# An antibody Fv against a Snodgrassella alvi peptidase domain

The binder covers a patch of strands, adjoining loops and a short helical stretch on the Peptidase S24/S26A/S26B/S26C domain-containing protein of Snodgrassella alvi. All structures and binding changes here are a computational model's predictions, not experimental observations.

Target sequence: MVEVSEKWARNNIGNNLKSISIITASGDSMHPTFHNGDWLFVDQTINFYEGDGIYVFASAIGLKVKRLQRALNGDLWVVSDNKAYTIDVIPKSELDTIKICGKVVATLRLERI

Starting Fv: VH: DVQLQESGPSLVKPSQTLSLTCSVTGDFDINDGWSWIRKFPGNRLEYMGYVFYQGFTGYNPSLKSRISITRDTSKNQYYLDLNSVTTEDTATYYCANVSGEYWGQGTLVTVSA VL: DIVLTQSPATLSVTPGNSVSLSCRASQSVSKHLHWYQQKSHESPRLLIKYASTLESGIPSRFRGRGRGTRFRLSINSVETEDFGMYFCQQVRLERTTFGGGTKLEIK

Backbone model:
């Protein structure tokens, strides 16, 4: 468990801290937006697609963090910010294959000295 | 390595609440989640639901009105409550991580008068 | 829900022979299918992830293949320790489901 001061969190994340969860980024698929090991601050009250943004969603094998975009035809684009990765498209008829858990509202990178 | 162990009563009366605990020890990933699966007489497996360390949950719709999965991260324990049980809830109950790599030994729960 | 149909329900085999178990999905799960083994009085043991990836510590005589709706688990030269139940699990949907199982038994 990692704790930060309430004042720091309000200044950098927002005022509704009880709805914020922390997850740890894994892999390089969202480079350069965040890196392996970064802390991701997730607003759990945003558990639905509200527009372009980075979301956490549950899958049968764990949590995933990707940029989501909704196309005009209703399809959901699952985008890795690392351009070496391909874009996954979830057809609008299959949107029930994901469950949005929250929206990433801040990141924090720890540097080891 | 991660170790899981189920604990709770082996006999529950109809209409009562079945309550089980999954105790998790070892080196685990904060992004990991824990699920409950049960095996009925006749070898049928049923996925019941999950909870992640951060508190995200999902439930099998067939159980949604009766099931609750909660956690106590200070004890690294994960709890299953199944309300209003009937004899059809007699099964061996397992906890596992969501990826299926680690399973508890299972606990047989019999529902009878 | 995605229904997984496993066949045959029971498969009898002499040790040393090879077998193949079937799992059919009611709709495409792409490669999002896992295989488990469960011996009597034991917990399920993950064998194969994502249709074809062998889990660490699982003997190479186990092999998975398939995509979409049709999947197979092969066991080359069955050993006596391989007898038991085998289950497939689809992990494409958040609401994961299991197949009904195949019992692998001697002879």
């Amino acid at each position: 468990m990692v704790e930060v001061s309430e004042k720091w969190a309000r200044n950098n994340i927002g005022n509704n801290l009880k709805s914020i969860s922390i997850i740890t980024a894994s892999g390089d698929s969202m480079h350069p937006t965040f890196h392996n090991g970064d802390w991701l601050f997730v607003d759990q009250t945003i558990n639905f697609y509200e527009g372009d943004g980075i979301y956490v969603f549950a899958s049968a094998i764990g949590l995933k963090v990707k940029r989501l975009q909704r196309a005009l035809n209703g399809d959901l684009w699952v985008v890795s910010d690392n351009k070496a990765y391909t874009i996954d498209v979830i057809p609008k008829s299959e949107l029930d294959t994901i469950k949005i858990c929250g929206k990433v509202v801040a990141t924090l990178r720890l540097e080891r000295i | 390595d991660v170790q899981l162990q189920e604990s709770g009563p082996s006999l529950v009366k109809p209409s009562q609440t079945l309550s089980l605990t999954c105790s998790v020890t070892g080196d685990f990933d904060i992004n990991d989640g824990w699920s409950w699966i049960r095996k009925f007489p006749g070898n049928r497996l049923e996925y019941m639901g999950y909870v992640f360390y951060q508190g995200f949950t999902g439930y099998n719709p067939s159980l949604k009105s009766r099931i609750s999965i909660t956690r106590d991260t200070s004890k690294n324990q994960y709890y299953l409550d199944l309300n209003s049980v009937t004899t059809e809830d007699t099964a061996t109950y397992y906890c596992a991580n969501v990826s299926g790599e680690y399973w508890g030994q299972g606990t047989l729960v019999t529902v009878s008068a | 829900d995605i229904v997984l149909t496993q066949s045959p329900a029971t498969l009898s085999v002499t040790p040393g022979n090879s077998v193949s178990l079937s799992c059919r999905a009611s709709q495409s799960v792409s490669k999002h299918l896992h295989w488990y083994q469960q011996k009597s009085h034991e917990s399920p043991r993950l064998l194969i992830k994502y249709a074809s990836t062998l889990e660490s510590g699982i003997p190479s005589r186990f092999r998975g293949r398939g995509r979409g709706t049709r999947f197979r688990l092969s066991i080359n030269s069955v050993e006596t320790e391989d007898f038991g139940m085998y289950f497939c699990q689809q992990v494409r949907l958040e609401r994961t489901t299991f197949g009904g199982g195949t019992k692998l038994e001697i002879k």

Numbering runs sequentially along each chain, without an antibody scheme. Each candidate is made from and compared with the best design so far, called the template.

## The heavy-chain loops and the target strands

The first candidate changes heavy-chain Ile30 to Leu, Asn31 to Ser and Gly58 to Tyr. Asn31 hydrogen-bonds to the backbone of target Thr24, while Ile30 grazes target Ile22 and Thr24, and Gly58 grazes target Lys99. By the model, it is far less likely to bind. No reliable pose emerges, though serine may be too short to keep the hydrogen bond.

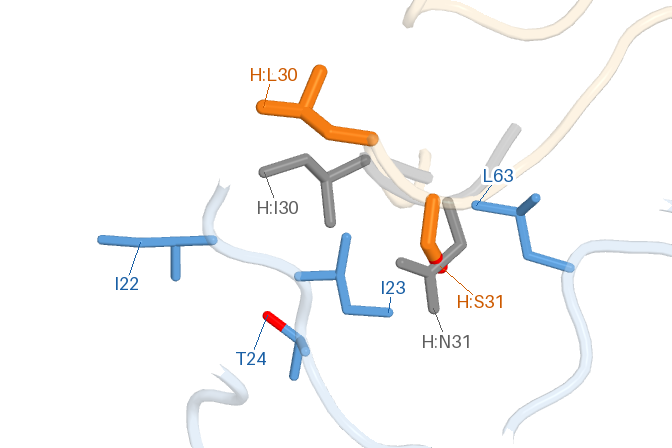
Heavy-chain Asn31 to Ser and Ile30 to Leu near target Ile22, Ile23 and Thr24, with old side chains gray, new ones orange and target residues blue. In every panel, a dashed line is a polar contact in that particular model; the text counts only contacts that most of the models share.

Next come heavy-chain Asn31 to Gly and Phe56 to Met, with light-chain Leu93 to Asn. Asn31 bonds to target Thr24, Phe56 packs against target Gln44, Leu63 and Cys101, and Leu93 rests on target Thr97. Predicted binding is much weaker, with no dependable pose. Losing polar and nonpolar contacts together could explain it.

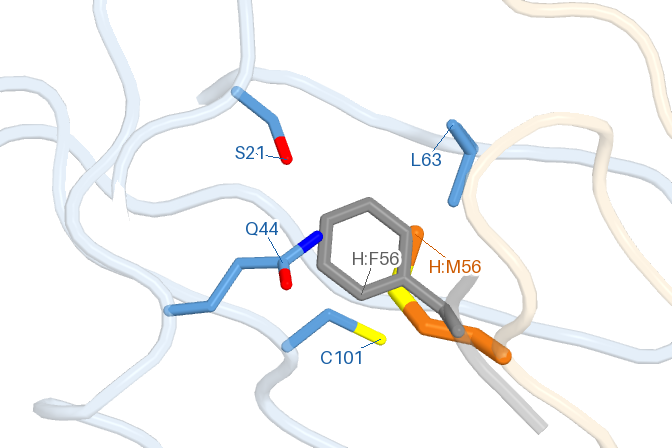
Heavy-chain Phe56 to Met beside target Gln44, Leu63 and Cys101.

Another candidate takes heavy-chain Phe52 to Ser, Thr57 to Ala and Ser99 to Pro. Phe52 lies on target Gly62 and Leu63, the Thr57 backbone bonds to target Lys99, and Ser99 brushes target Ile61. It is predicted to bind far more weakly and cannot be placed confidently. Serine probably leaves a gap, and proline may distort CDR-H3.

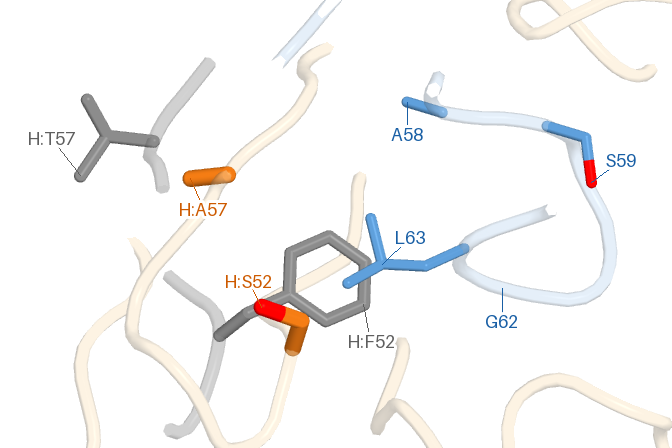
Heavy-chain Phe52 to Ser and Thr57 to Ala, with target Gly62 and Leu63.

Heavy-chain Asn31 to Tyr and Phe52 to Arg are paired with light-chain Tyr50 to Lys. The originals meet the target at Thr24, at Gly62 and Leu63, and at Ile61, respectively. The model rates binding much less likely and finds no convincing pose. Charges plausibly suit these nonpolar spots poorly.

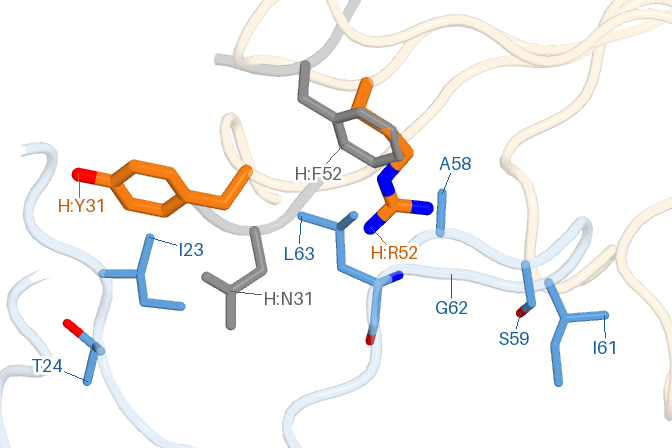
Heavy-chain Phe52 to Arg and Asn31 to Tyr, with target Thr24, Gly62 and Leu63.

Heavy-chain Phe52 to Gly comes with light-chain Leu93 to Gln and Glu94 to Leu. These positions cover target Gly62 and Leu63, Thr97, and Lys99, respectively. Much weaker binding is predicted, and the pose is uncertain. The candidate gives up both a ring and an acid beside a lysine, and either could matter.

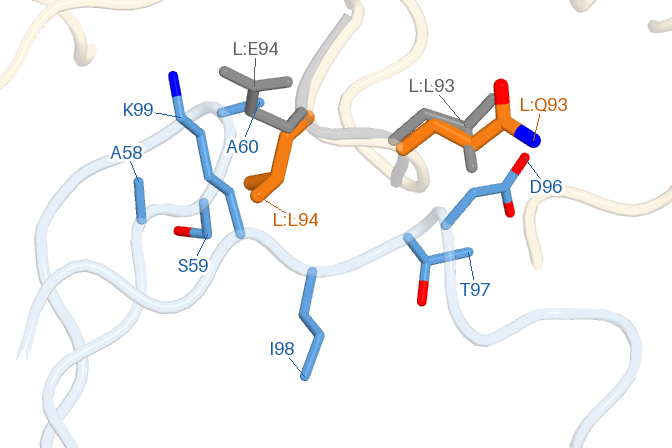
Light-chain Glu94 to Leu and Leu93 to Gln, overlaid on the template pose near target Thr97 and Lys99.

The next substitutions are heavy-chain Phe56 to Asn, Gly58 to Tyr and Val98 to Met. Phe56 covers target Gln44, Leu63 and Cys101, Gly58 skims target Lys99, and Val98 packs against target Ile61. Binding becomes far less likely, by the model, with no trustworthy pose. A small amide is probably a poor stand-in for the ring.

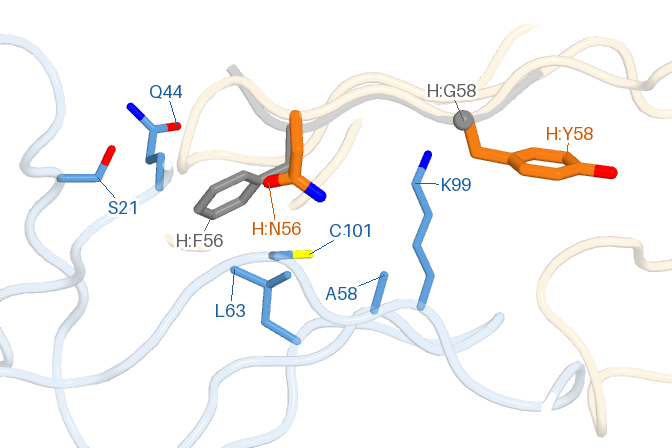
Heavy-chain Phe56 to Asn and Gly58 to Tyr, overlaid on the template pose near target Leu63, Lys99 and Cys101.

Within CDR-H2, heavy-chain Phe52 goes to Asn, Phe56 to Met and Thr57 to Trp. Both rings touch target Leu63, and Thr57 makes its backbone bond to target Lys99. This candidate is predicted to bind much more weakly. It has no settled pose, perhaps because both rings are gone.

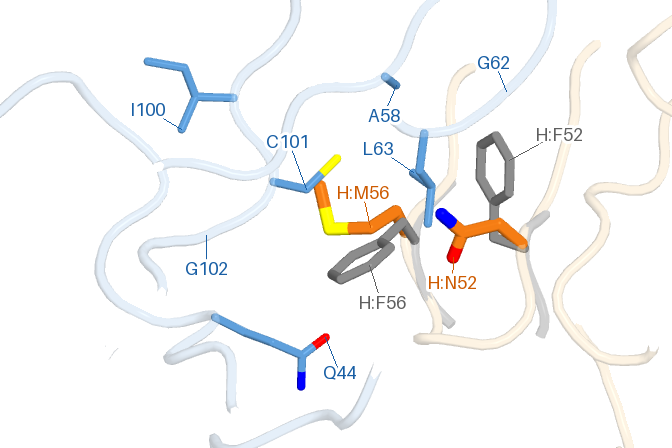
Heavy-chain Phe56 to Met and Phe52 to Asn, overlaid on the template pose near target Gly62, Leu63 and Cys101.

Heavy-chain Phe56 to Trp alone alters the residue lying on target Gln44, Leu63 and Cys101. The candidate is predicted to bind more tightly and becomes the template. Trp56 keeps those partners, reaches target Ser21, Ile23 and Val56, and hydrogen-bonds to Gln44. Heavy-chain Ile30 settles against target Ile22 through Thr24, while light-chain Tyr50 and Glu94 lose their packing on target Ile61 and Lys99, respectively. The indole likely helps by covering more nonpolar surface while offering an NH donor.

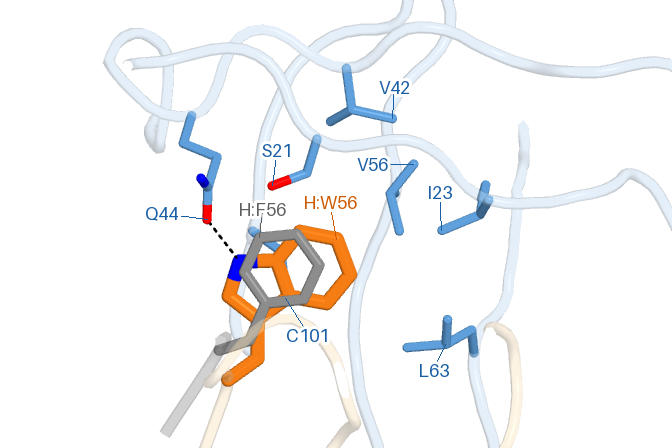
Heavy-chain Phe56 to Trp among target Ile23, Gln44, Val56, Leu63 and Cys101.

## Around the target's Ala60 and Ile61 loop

Heavy-chain Tyr50 to Val joins light-chain Glu94 to Thr and Thr96 to Trp. Tyr50 packs along target Ala58 to Ala60 and bonds to the Ala58 backbone, Glu94 touches target Thr97, and Thr96 touches target Ala60. The model makes binding far less likely and yields no firm pose. Valine cannot make tyrosine's hydroxyl bond, and tryptophan may crowd the loop.

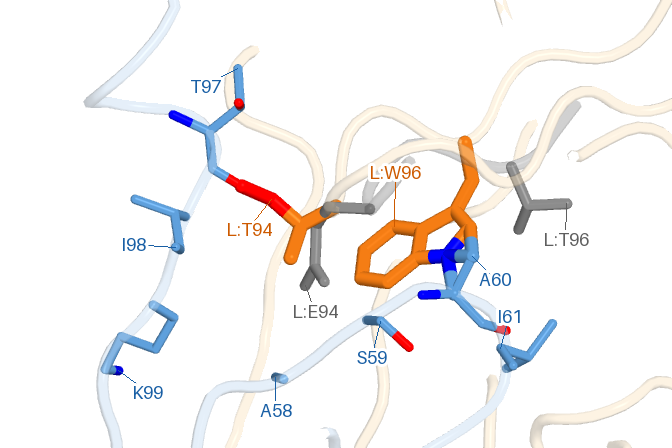
Light-chain Glu94 to Thr and Thr96 to Trp near target Ala60, Thr97 and Lys99.

Next are heavy-chain Asn31 to Thr and Phe52 to Trp, with light-chain Val91 to Ser. Asn31 bonds to target Thr24, Phe52 covers target Ala58, Gly62 and Leu63, and Val91 meets target Ile61. Predicted binding weakens sharply, without a credible pose. Position 52 may lack room for an indole, but the substitution is not isolated.

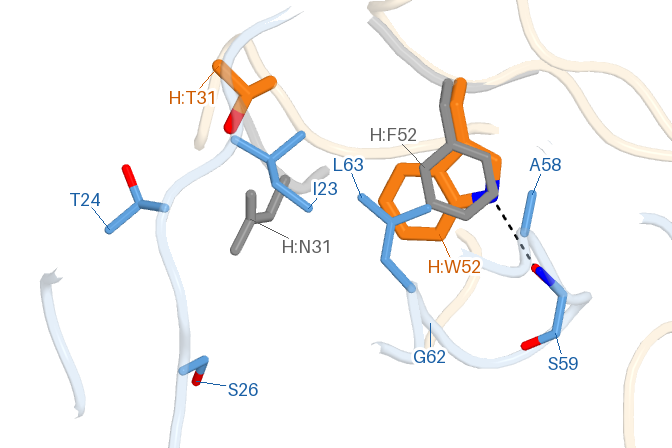
Heavy-chain Phe52 to Trp and Asn31 to Thr, with target Thr24, Ala58, Gly62 and Leu63.

Heavy-chain Val98 to Leu and Ser99 to Thr accompany light-chain Arg92 to His. Val98 packs against target Ala60 and Ile61, while the other two have no lasting target contact in this template. Tighter binding is predicted, so all three carry forward. Leu98 keeps the same partners, Thr99 and His92 still make no stable contact, and heavy-chain Trp56 now reaches target Val42. These small differences do not clearly explain the gain.

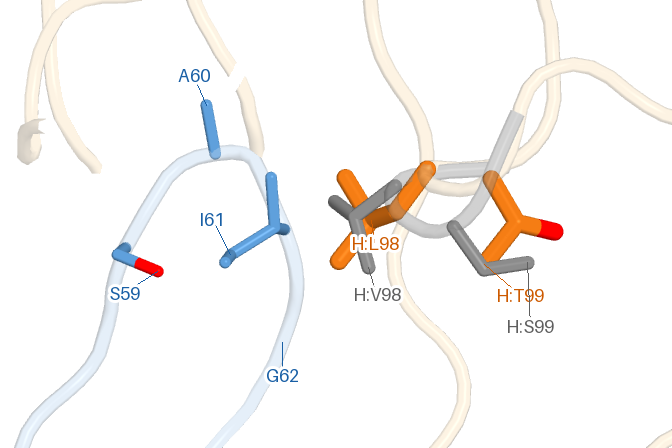
Heavy-chain Val98 to Leu and Ser99 to Thr beside target Ala60 and Ile61.

Light-chain His32 to Phe, Tyr50 to Phe and Thr96 to Ser follow. Of the originals, only Thr96 consistently touches the target, at Ala60. By the model, this candidate is more likely to bind, and it is the new template. The pose shifts: Phe32 packs against target Ala60 and Thr97, Phe50 covers target Ala60 and Ile61, and Ser96 loses contact. Heavy-chain Asn31 now bonds to target Ser26 and the Leu63 backbone, heavy-chain Tyr50 bonds to target Lys99, and heavy-chain Ile30 loses its packing. Nonpolar rings plausibly suit this loop, though credit belongs to the set.

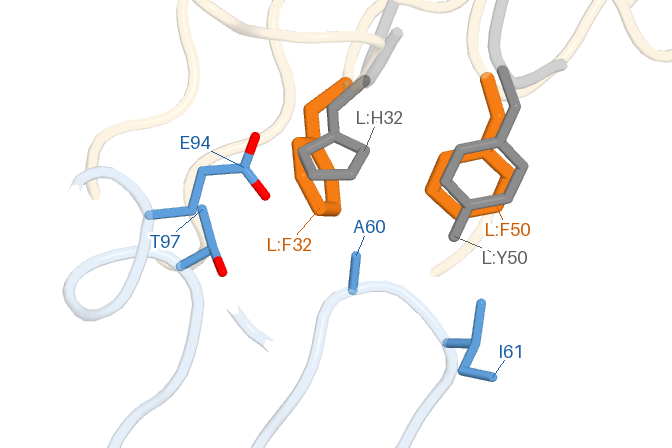
Light-chain His32 to Phe and Tyr50 to Phe near target Ala60, Ile61 and Thr97, with the old binder overlaid on the new pose.

Heavy-chain Gly58 to Asn is combined with light-chain Phe50 to Ile and Arg95 to Tyr. Phe50 covers target Ala60 and Ile61, while Gly58 and Arg95 only graze target Lys99 and Asp96, respectively. The prediction is much weaker binding. Asn58 bonds to Lys99 and Tyr95 brushes Ala60, but Ile50 loses contact. The pose moves, and heavy-chain Asn31 and Tyr50 trade their recent bonds for ones to the target Thr24 and Ser59 backbones. Lost cover over the loop may contribute.

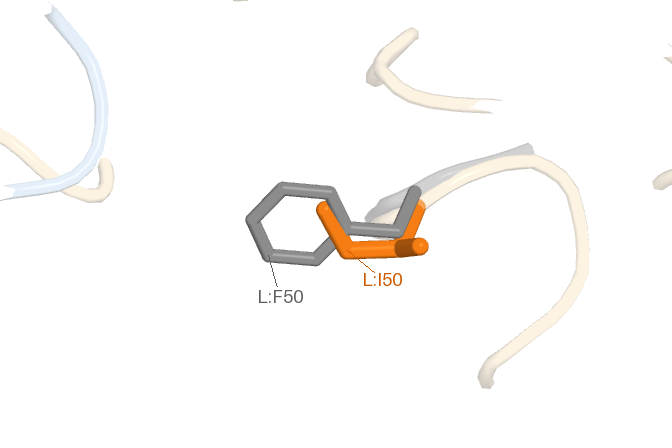
Light-chain Phe50 to Ile, with the old binder overlaid on the new pose and no target residue close enough to draw.

## The central strands and the helical edge

Heavy-chain Phe52 to His comes with light-chain Ser30 to Thr and Arg95 to Leu. Phe52 lies on target Ala58, Gly62 and Leu63, Ser30 bonds to target Glu94, and Arg95 skims target Asp96. This candidate is much less likely to bind, by the model, and has no reliable pose. Histidine may be too polar for that patch.

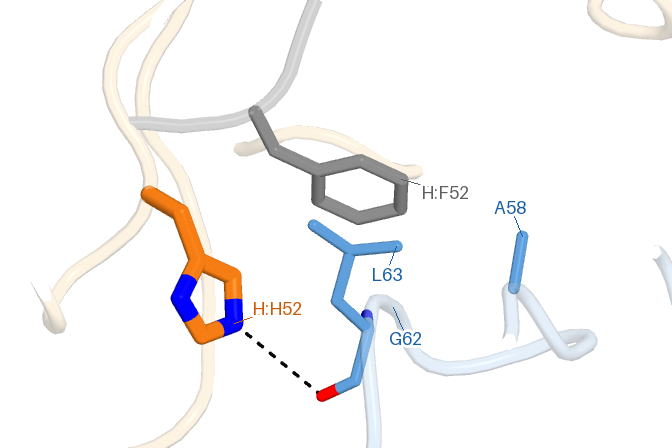
Heavy-chain Phe52 to His beside target Ala58, Gly62 and Leu63.

Heavy-chain Leu98 to Val is tried with light-chain Leu93 to Trp and Arg95 to Lys. Leu93 nestles among target Ala58, Ser59, Ile98 and Lys99, whereas Leu98 now just brushes target Ser59 through Gly62, and Arg95 brushes target Asp96. Far weaker binding is predicted. Trp93 bonds to the target Thr97 backbone but loses Ile98 and Lys99. Val98 and Lys95 make no lasting contact, and light-chain Phe32 and Val91 lose target Ala60. The bulky indole may wedge the surfaces apart.

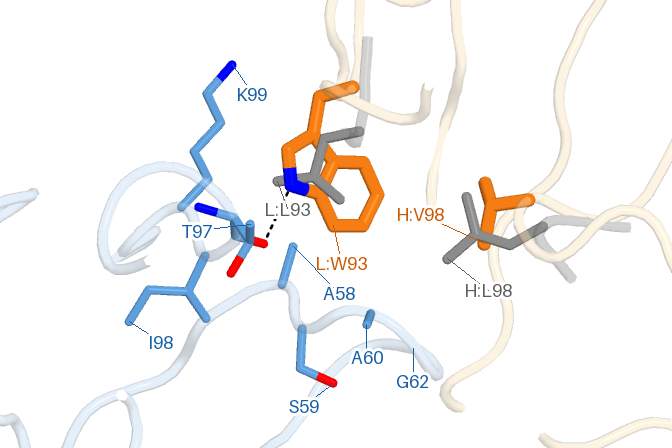
Light-chain Leu93 to Trp and heavy-chain Leu98 to Val near target Ala58, Ser59, Thr97 and Lys99.

Another candidate changes heavy-chain Asn31 to Tyr and Trp56 to His, plus light-chain Phe50 to Val. Asn31 bonds to target Ser26 and Leu63, Trp56 fills the patch around target Gln44 and Leu63, and Phe50 covers target Ala60 and Ile61. The model finds binding far less likely and offers no dependable pose. Shrinking both aromatics probably sacrifices considerable packing.

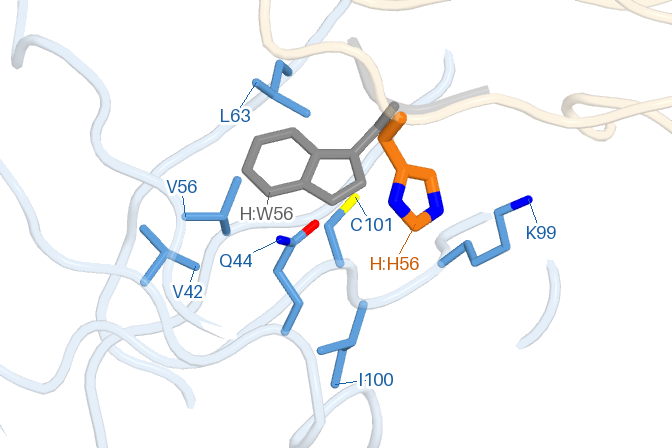
Heavy-chain Trp56 to His, overlaid on the template pose near target Val42, Gln44, Val56 and Leu63.

Heavy-chain Thr57 to Gln alone replaces a residue whose backbone bonds to target Lys99. Predicted binding is essentially unchanged, and the template keeps threonine. Gln57 only grazes Lys99, suggesting that this bond contributes little.

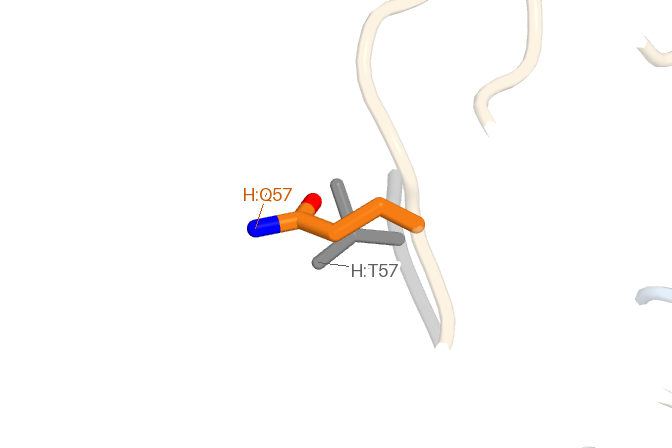
Heavy-chain Thr57 to Gln, with no target residue close enough to draw.

Heavy-chain Phe52 to Tyr adds a hydroxyl to the ring on target Ala58, Gly62 and Leu63. The candidate is predicted to bind much more weakly. Tyr52 keeps that packing and bonds to the target Ser59 and Gly62 backbones, but the pose shifts. Heavy-chain Ile30 regains its packing, while heavy-chain Asn31 loses its bonds to target Ser26 and Leu63, and heavy-chain Tyr50 its bond to target Lys99. Accommodating the hydroxyl apparently costs more than it returns.

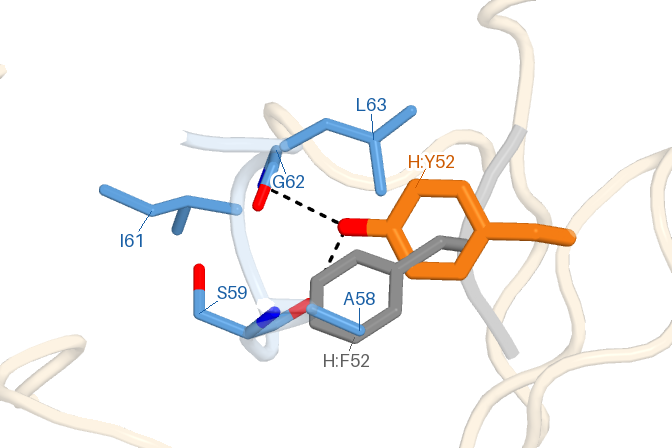
Heavy-chain Phe52 to Tyr beside target Ala58, Ser59, Gly62 and Leu63.

## The whole interface

The best design carries heavy-chain Trp56, Leu98 and Thr99 with light-chain Phe32, Phe50, His92 and Ser96. It is predicted to bind far more tightly than the start, with a confidently modelled interface.

Final Fv: VH: DVQLQESGPSLVKPSQTLSLTCSVTGDFDINDGWSWIRKFPGNRLEYMGYVFYQGWTGYNPSLKSRISITRDTSKNQYYLDLNSVTTEDTATYYCANLTGEYWGQGTLVTVSA VL: DIVLTQSPATLSVTPGNSVSLSCRASQSVSKFLHWYQQKSHESPRLLIKFASTLESGIPSRFRGRGRGTRFRLSINSVETEDFGMYFCQQVHLERSTFGGGTKLEIK

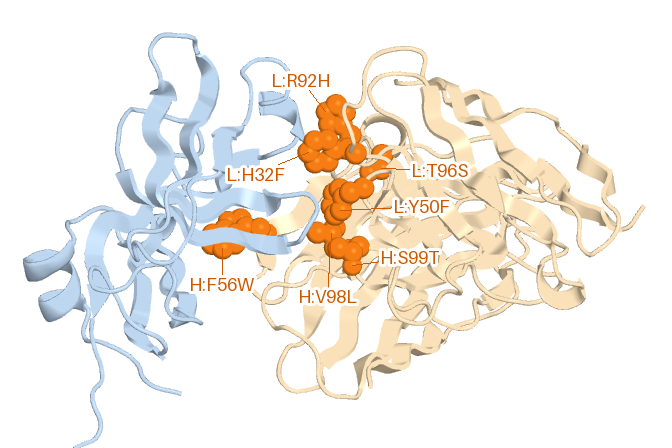
The final complex, with the target pale blue, the binder pale orange and side chains that differ from the start as orange spheres.

The predictions favor two aromatics around target Leu63: a large ring with a hydrogen-bond donor at heavy-chain 56, and plain phenylalanine at heavy-chain 52. Single substitutions support both. Evidence from grouped substitutions favors phenylalanines at light-chain 32 and 50 around the target's Ala60 and Ile61 loop, and a medium aliphatic side chain at light-chain 93.

Polar partners complete the modelled interface. Heavy-chain Asn31 bonds to target Ser26 and the Leu63 backbone, heavy-chain Tyr50 and light-chain Glu94 engage target Lys99, and light-chain Ser30 and His92 bond to target Glu94 and Asp96, respectively.

The predictions argue against shrinking the aromatics, adding polarity at heavy-chain 52, or accepting a new hydrogen bond that disrupts neighboring contacts.